# Fitting an antibody to an acidic, partly nonpolar surface

This site on a Streptomyces DUF5753 domain-containing protein mixes acidic side chains with nonpolar patches. A binder must cover the nonpolar surface without stripping water from carboxylates and leaving them unpartnered.

Target sequence: MHWNGELSDLIRKARRGEPASIVTFRRGHALAAAEKVTAGLASPSQLIDWAQAVHFEDYVDVEEEHQDLLTQFLVEISTPELFEPVTREVCQRWLRVLQTSMASDPEAAER

Starting antibody Fv: VH: QVQLQESGPGLVKPSETLSLTCTVSGFPVRVGNWHWVRQAPGKGLEWLGVIKRDGTTRYNTPFTSRLTISVDTSKNQFSLKLSSVTAADTAVYYCARSGQFAFLHWGQGTLVTVSS VL: EIVLTQSPDFQSVTPKEKVTITCRASQSVSVILHWYQQKPDQSPKLLIKHAVVLNSGIPSRFSGSGSGTDFTLTINSLEAEDAATYYCQQSRSYPWTFGQGTKLEIK

Computed backbone of the complex, before any changes:
């Protein structure tokens, strides 16, 4: 299974204390993750593990302009026992929410 | 692992400047978000402000004219200066580290008394 | 500025009982609300972040719920060691703010 390696690599470097920037989690990263599950390129359980790693990582910030959306995404995916099981259908709903958010703010999507 | 320790005078005279230092070990001060939070005796927690890892500061509204938070990367420390203190500034002062949203590590706190 | 109002201010509770503490925000904070425990003469300790996510090492009898303006911290089957003051804190907007605190005592 192949995630967006840029974000994962930055998290690993930050944990090792190397000269590192803070990693910014953006709507594009959430979109790509939901797309992989929807397309069958990753399982729901792999998405849960990935979301937990992002959510608990001290060196990952969510982008401030969309912090409500992105914290909700991470919370719901990382703790499905408190919300709903993560399924392809759930990922399809998140995909639509994220696409709608990005379409209504094209300048933010370019950042 | 990550440890924070406040230091500074425990007694400050009214109208003078309260100055505290937080010494950080186990985490580079350059990449953290560093806060001061205080608690008056028998009262709740009050957020004073932050110096973020990008160098910017945010101060709580009542303190914008009196508070300065700064970082010394060579000593792995950050500091607080609160000018023109009164008895209302008597409190336990905590230094703390956050990620983006939550306080993850706290110092032990140091009582500062403002009295003649 | 977002004001957080906790309820109750004080509660005396019997061990093994369920305890519920509420936090109401003056405007929406989404899920960007956190809970802390402070025992006498100690620094605060993070219990729950983002309304619902239990911090590492925190016993599973603690749980959080809510989003928007209404939040709840629950302690299922209270232990004697849970006697403390509990604070909610929001970081959705600057300035960051705390609730006024809820003190729990054991009968």
């Amino acid at each position: 299974m192949h995630w967006n390696g840029e974000l994962s690599d930055l998290i690993r470097k930050a944990r090792r204390g190397e000269p590192a920037s803070i990693v910014t989690f953006r709507r594009g990263h959430a979109l790509a993750a939901a797309e992989k599950v929807t397309a069958g390129l990753a399982s729901p359980s792999q998405l849960i593990d990935w979301a937990q790693a992002v959510h608990f990582e001290d060196y990952v910030d969510v982008e401030e302009e969309h912090q409500d959306l992105l914290t909700q995404f991470l919370v719901e995916i990382s703790t499905p026992e408190l919300f709903e099981p993560v399924t392809r259908e759930v990922c399809q709903r998140w995909l639509r929410v994220l696409q709608t958010s990005m379409a209504s703010d094209p300048e933010a999507a370019e950042r | 692992q990550v440890q924070l320790q406040e230091s500074g005078p425990g007694l400050v005279k009214p109208s003078e400047t309260l100055s505290l230092t937080c010494t950080v070990s186990g985490f580079p001060v350059r990449v953290g978000n560093w806060h001061w939070v205080r608690q008056a005796p028998g009262k709740g927690l009050e957020w004073l402000g932050v110096i973020k890892r990008d160098g910017t500061t945010r101060y709580n509204t009542p303190f914008t004219s009196r508070l300065t938070i700064s970082v010394d990367t060579s000593k792995n420390q950050f500091s607080l200066k609160l000018s023109s203190v009164t008895a209302a500034d008597t409190a336990v002062y905590y230094c703390a580290r956050s990620g983006q949203f939550a306080f993850l590590h706290w110092g032990q706190g140091t009582l500062v008394t403002v009295s003649s | 500025e977002i004001v957080l109002t906790q309820s109750p201010d004080f509660q005396s509770v019997t061990p093994k009982e369920k305890v519920t503490i509420t936090c109401r925000a003056s405007q929406s904070v989404s899920v960007i609300l956190h809970w802390y425990q402070q025992k006498p003469d100690q620094s605060p300790k993070l219990l729950i972040k983002h309304a619902v996510v239990l911090n590492s090492g925190i016993p599973s009898r603690f749980s959080g719920s809510g989003s928007g303006t209404d939040f709840t911290l629950t302690i299922n089957s209270l232990e004697a060691e849970d006697a403390a003051t509990y604070y909610c804190q929001q970081s959705r907007s600057y300035p960051w703010t705390f609730g006024q605190g809820t003190k729990l005592e054991i009968k």

All structures and binding changes here are computational predictions, not experimental observations. The prefixes H: and L: mark the binder's heavy and light chains, and target residues have no prefix. Numbering is sequential along each chain. The starting design is the first running best.

## Variant 1

If I introduce L:Arg92Lys and L:Ser93Arg, does binding go down?

Yes, predicted binding drops sharply. In CDR-L3, L:Arg92 forms a salt bridge with Asp68 and hydrogen-bonds through its backbone to Gln67, while L:Ser93 has no steady partner. The variant yields no reliable pose, but positive charge in this loop seems insufficient by itself.

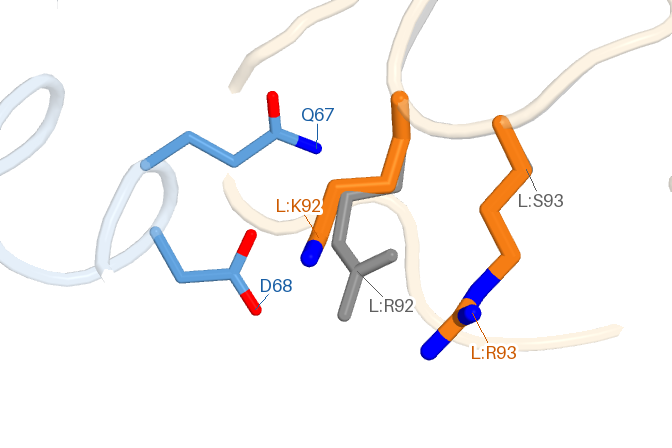
L:Arg92Lys and L:Ser93Arg overlaid on the earlier pose near Gln67 and Asp68, with old side chains gray, new ones orange and target residues blue. These views use one predicted model apiece and draw its polar contacts as dashes; a bond that most other predictions lack is treated as absent in the text.

## Variant 2

How do H:Phe27Val, H:Gly99Asn and L:Arg92Pro affect the bound state?

The modelled bound state is destabilised. H:Val27 only grazes the target, and L:Pro92 touches Gln67 but cannot pair with Asp68. H:Asn99 gains a hydrogen bond to the Asp58 backbone, yet H:Arg97 loses its salt bridge to that residue. The lost charge pairs may outweigh the gains.

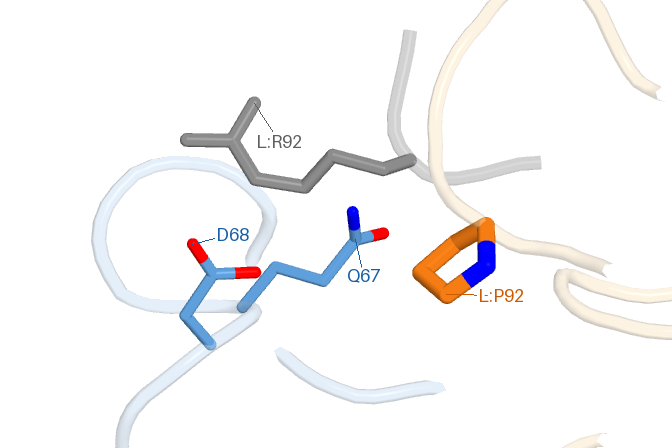
L:Arg92Pro beside Gln67 and Asp68.

## Variant 3

Do H:Arg30Tyr, L:Ile32Leu and L:Val52Ile make the association less stable?

Yes, it is predicted to become much less stable. Beforehand, H:Arg30 brushes Ala20, L:Ile32 meets Gln67 and Thr71, and L:Val52 in CDR-L2 rests against Leu82 and Phe83. Both light-chain changes are conservative, and without a dependable pose the loss remains unexplained.

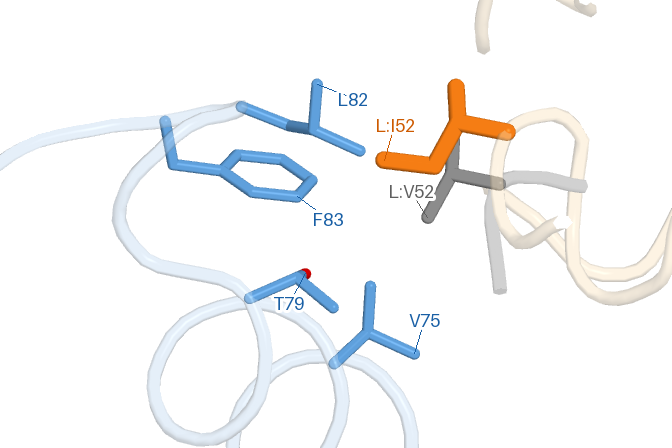
L:Val52Ile among Val75, Thr79, Leu82 and Phe83.

## Variant 4

If I introduce H:Arg30Glu and L:Val53Tyr, does binding go down?

Yes, computed binding falls steeply, and no clear pose emerges. Glutamate brings negative charge to CDR-H1 near an acidic target, while tyrosine enlarges a CDR-L2 side chain that lies against Phe56. Either repulsion or crowding could contribute.

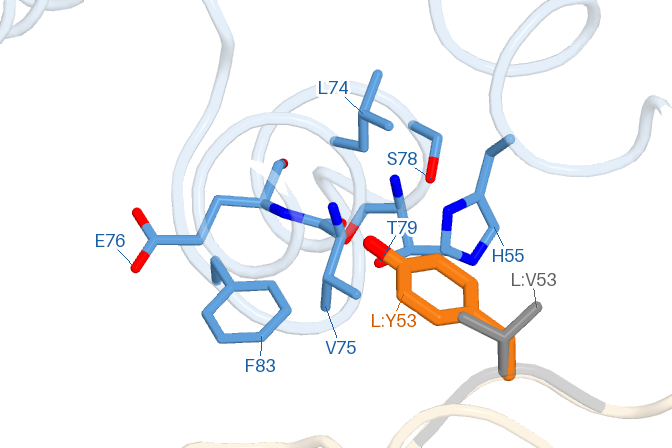
L:Val53Tyr overlaid on the earlier pose near His55, Val75 and Phe83.

## Variant 5

What do H:Phe27Met, L:Ser30Leu and L:Arg92Phe do to the bound state?

They are predicted to destabilise it. The pose shifts: L:Leu30 meets Gln72 and Val75 instead of Asp68, and H:Met27 has no lasting contact. L:Phe92 keeps the bond to Gln67 and reaches Thr71, but the salt bridges to Asp68 and Asp58 disappear. New nonpolar contact apparently fails to compensate.

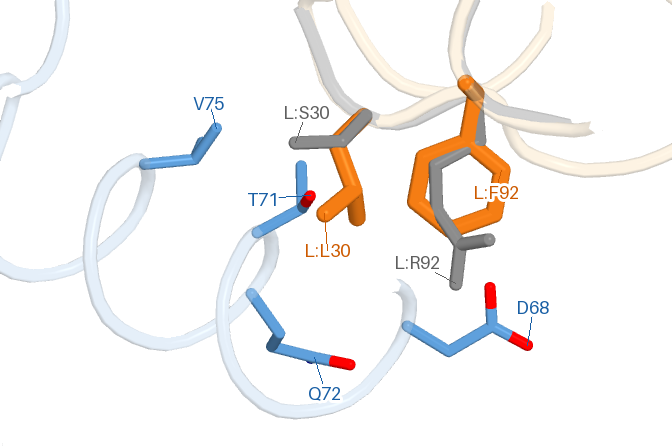
L:Arg92Phe and L:Ser30Leu near Asp68, Thr71, Gln72 and Val75, with the old binder overlaid on the new pose.

## Variant 6

Do H:Gln100Arg and L:Val52Met make the association less stable?

Yes, its predicted stability falls greatly. H:Gln100 in CDR-H3 lies against Asp61 and hydrogen-bonds to the Val62 backbone, while L:Val52 covers Leu82 and Phe83. The longer replacements may fit poorly, though there is no trustworthy pose to check.

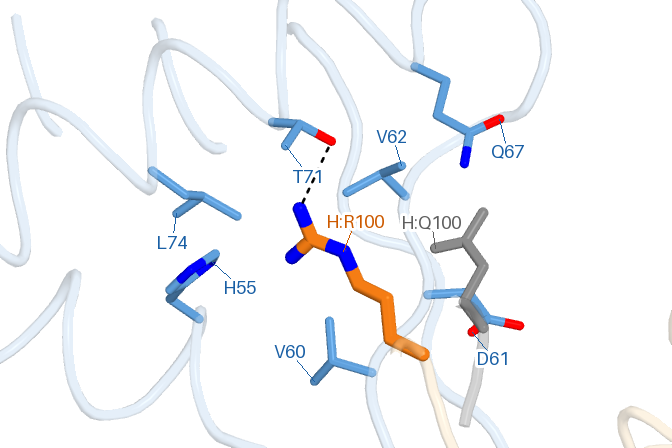
H:Gln100Arg near His55, Val60, Asp61 and Val62.

## Variant 7

If I introduce H:Arg53Leu, L:His50Ser and L:Arg92Trp, does binding go down?

Yes, a large drop is predicted. The arginines at H:53 and L:92 pair with Asp61 and Asp68, which neutral replacements cannot do. Serine also offers less surface than L:His50 presents to His55 and Val75. These explanations are tentative because the new pose is uncertain.

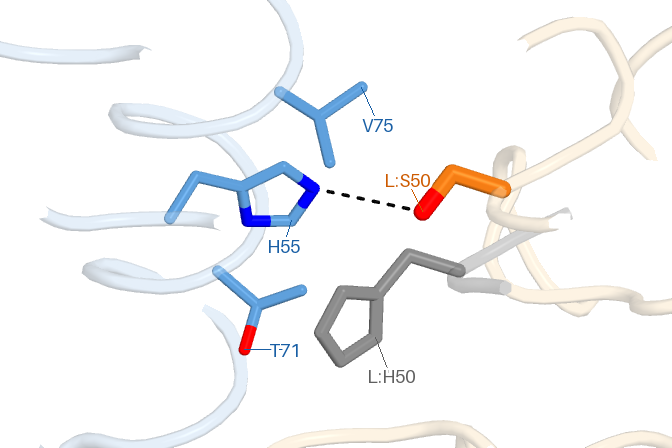
L:His50Ser beside His55, Thr71 and Val75.

## Variant 8

How would you characterise the impact of H:Val31Leu and L:Arg92Lys on the bound state?

The modelled bound state is strongly destabilised, with no settled pose. H:Val31 in CDR-H1 only skims Ile22 and Tyr59, whereas L:Arg92 engages Gln67 and Asp68. Lysine may not reproduce the fit of arginine's flat guanidinium group, but neither substitution is tested alone.

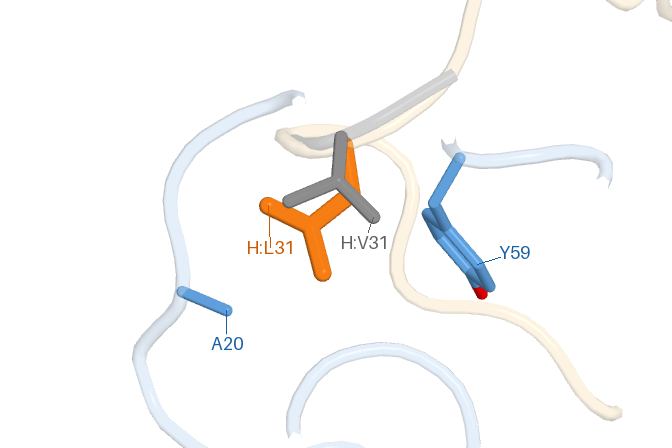
H:Val31Leu overlaid on the earlier pose near Ala20 and Tyr59.

## Variant 9

Do H:Phe101Glu, L:Val52Tyr and L:Val53Lys make the association less stable?

Yes, it is expected to be far less stable. H:Phe101 covers Val62, Gln67 and Thr71, and the two valines meet Leu82, Phe83 and Phe56. No credible pose results, but charge or extra bulk plausibly disrupts these largely nonpolar contacts.

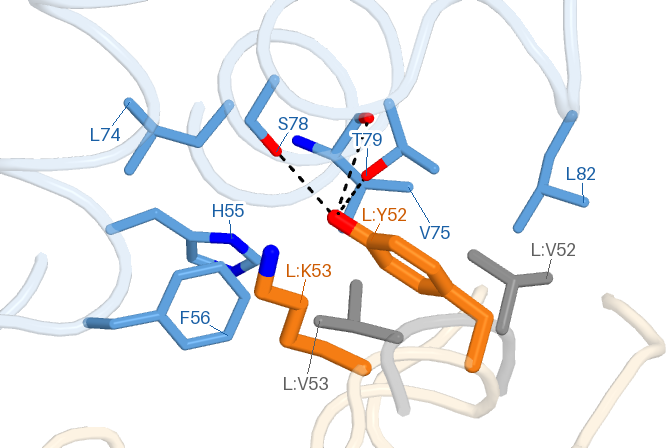
L:Val52Tyr and L:Val53Lys near His55, Phe56, Val75 and Leu82.

## Variant 10

If I introduce H:Val31Leu, H:Phe101Arg and L:Asn55Met, does binding go down?

No, predicted binding rises greatly, and all three substitutions enter the running best. H:Leu31 packs against Ala20, Ser21, Ile22 and Tyr59, a patch valine scarcely reaches. L:Met55 meets Phe56, where asparagine has no steady contact. H:Arg101 gives up Val62 and Thr71 but hydrogen-bonds to Gln67, and H:Gln100 switches its backbone partners from Val62 to Val54 and His55.

Fuller nonpolar packing may explain the gain, though no substitution is isolated. H:Leu31 also appears in variant 8, so the accompanying changes matter.

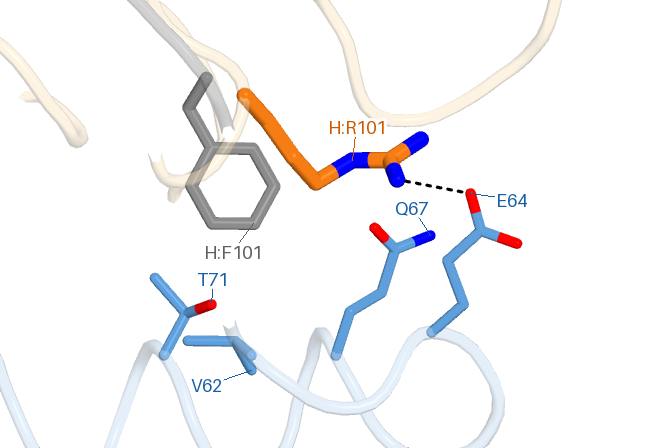
H:Phe101Arg among Val62, Glu64, Gln67 and Thr71.

## Variant 11

How do H:Arg97His, L:Lys49Leu and L:Val52His affect the bound state?

The computed bound state is greatly destabilised. H:His97 hardly reaches Asp58, losing arginine's salt bridge. Framework residue L:Leu49 retains packing but cannot replace lysine's hydrogen bond to the His55 backbone, and L:His52 trades Leu82 for Val75. H:Lys52 also parts from Glu64, suggesting a cumulative loss of polar anchors.

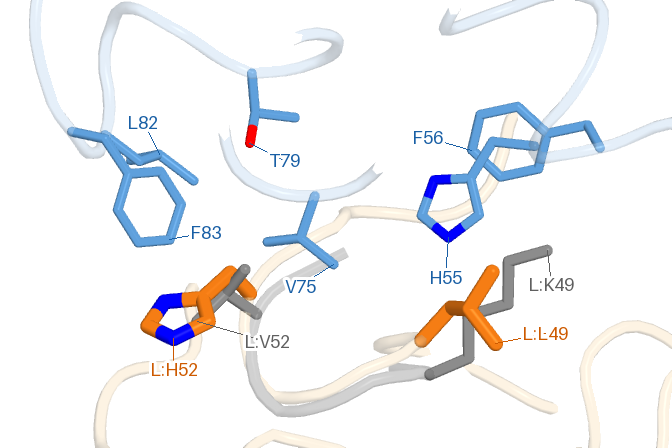
L:Val52His and L:Lys49Leu near His55, Phe56, Val75, Leu82 and Phe83.

## Variant 12

Do H:Lys52Arg and L:His50Phe make the association less stable?

Yes, it is predicted to become less stable. H:Arg52 in CDR-H2 preserves the salt bridge to Glu64. L:Phe50 still touches His55, Thr71 and Val75, but lacks the ring nitrogen that hydrogen-bonds to His55. That bond is a plausible cause, although the arginine could contribute.

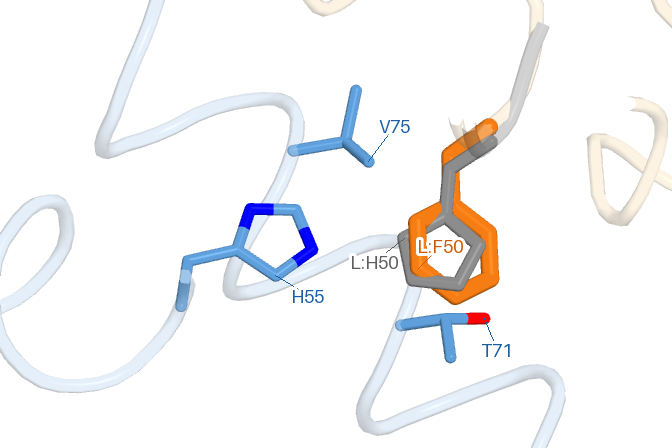
L:His50Phe beside His55, Thr71 and Val75.

## Variant 13

If I introduce H:Leu31Tyr and H:Arg53Ile, does binding go down?

Yes, modelled binding drops sharply. H:Tyr31 hydrogen-bonds to the Pro19 backbone but retains only Ser21 among leucine's packing partners. H:Ile53 keeps Ile22 and loses the Asp61 salt bridge, while H:Arg97 exchanges its Asp58 salt bridge for a bond to the backbone. The new hydrogen bonds seem poor compensation.

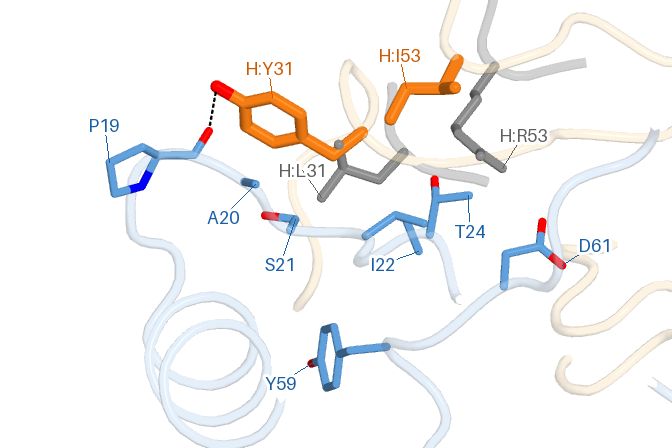
H:Leu31Tyr and H:Arg53Ile near Pro19, Ser21, Ile22, Tyr59 and Asp61.

## Variant 14

What do H:Phe27Asn and L:Arg92His do to the bound state?

They are predicted to destabilise it severely. H:Asn27 stays against Tyr59 and adds a hydrogen bond. L:His92 hydrogen-bonds to Asp68 in place of a salt bridge, and H:Arg97 loses its charge pairing with Asp58. Histidine is mostly neutral, so probably complements a carboxylate less well.

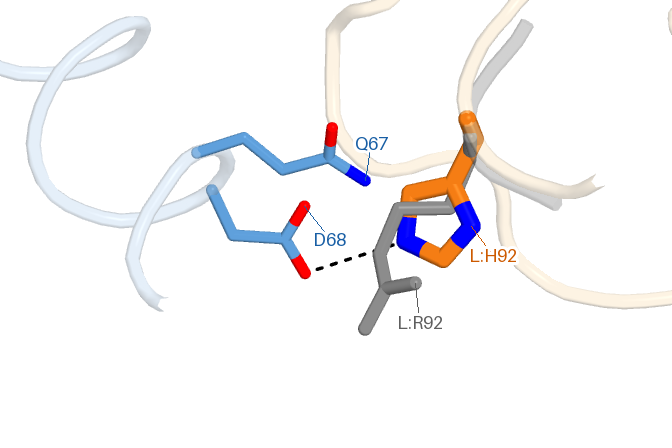
L:Arg92His beside Gln67 and Asp68.

## Variant 15

Do H:Arg101Phe and L:Ile32Leu make the association less stable?

No, it is predicted to become more stable, and both substitutions join the running best. The restored H:Phe101 sacrifices a hydrogen bond to Gln67 but spreads across Val62, Glu64 and Gln67. L:Leu32 in CDR-L1 keeps Gln67 and regains Thr71. Broader packing may be responsible, and variant 10's advantage evidently survives without H:Arg101.

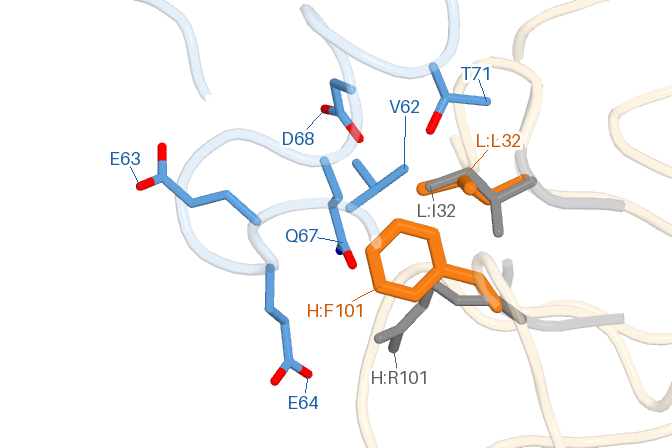
H:Arg101Phe and L:Ile32Leu near Val62, Glu64, Gln67 and Thr71.

## Variant 16

If I introduce L:Leu32Phe and L:Arg92Lys, does binding go down?

Yes, predicted binding falls steeply. L:Lys92 keeps the Asp68 salt bridge but loses arginine's packing and the backbone bond to Gln67. L:Phe32 adds contact with Asp68, while L:Ser30, L:Val31 and H:Phe101 lose Asp68, Thr71 and Glu64, respectively. The larger ring may displace its neighbours.

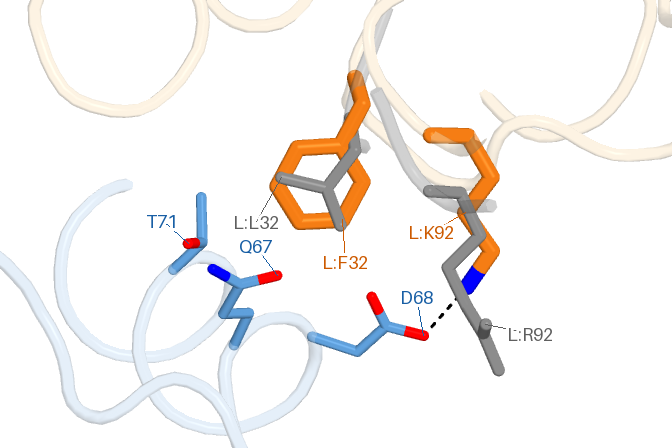
L:Leu32Phe and L:Arg92Lys beside Gln67, Asp68 and Thr71.

## What this target wants from a binder

Variant 15 is the overall best, with much stronger predicted binding than the start. Its net changes are H:Val31Leu, L:Ile32Leu and L:Asn55Met.

Final sequence: VH: QVQLQESGPGLVKPSETLSLTCTVSGFPVRLGNWHWVRQAPGKGLEWLGVIKRDGTTRYNTPFTSRLTISVDTSKNQFSLKLSSVTAADTAVYYCARSGQFAFLHWGQGTLVTVSS VL: EIVLTQSPDFQSVTPKEKVTITCRASQSVSVLLHWYQQKPDQSPKLLIKHAVVLMSGIPSRFSGSGSGTDFTLTINSLEAEDAATYYCQQSRSYPWTFGQGTKLEIK

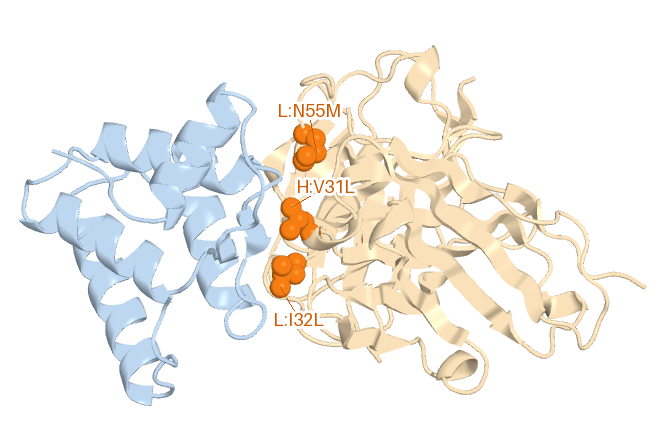
The final complex, with the target pale blue, the binder pale orange and side chains that differ from the start as orange spheres.

Because the substitutions come in groups, preferences at individual positions are inferences. The predictions favor positive partners for the target's acids: H:Arg97 for Asp58, H:Arg53 for Asp61, H:Lys52 for Glu64 and L:Arg92 for Asp68. Every variant replacing L:Arg92 fares worse, even with lysine.

Around these pairs, they favor closely fitting nonpolar side chains: H:Leu31 against Ile22 and Tyr59, H:Phe101 over Val62, L:Leu32 against Gln67 and Thr71, L:Val52 against Leu82 and Phe83, and L:Val53 against Phe56. Hydrogen-bonding side chains suit the region around His55, where H:Gln100 and L:Lys49 engage the target's backbone and L:His50 bonds to His55 itself.

The predictions argue against trading salt bridges for neutral contacts, adding acidic side chains, enlarging the CDR-L2 valines, or placing aromatic rings at H:31 and L:32.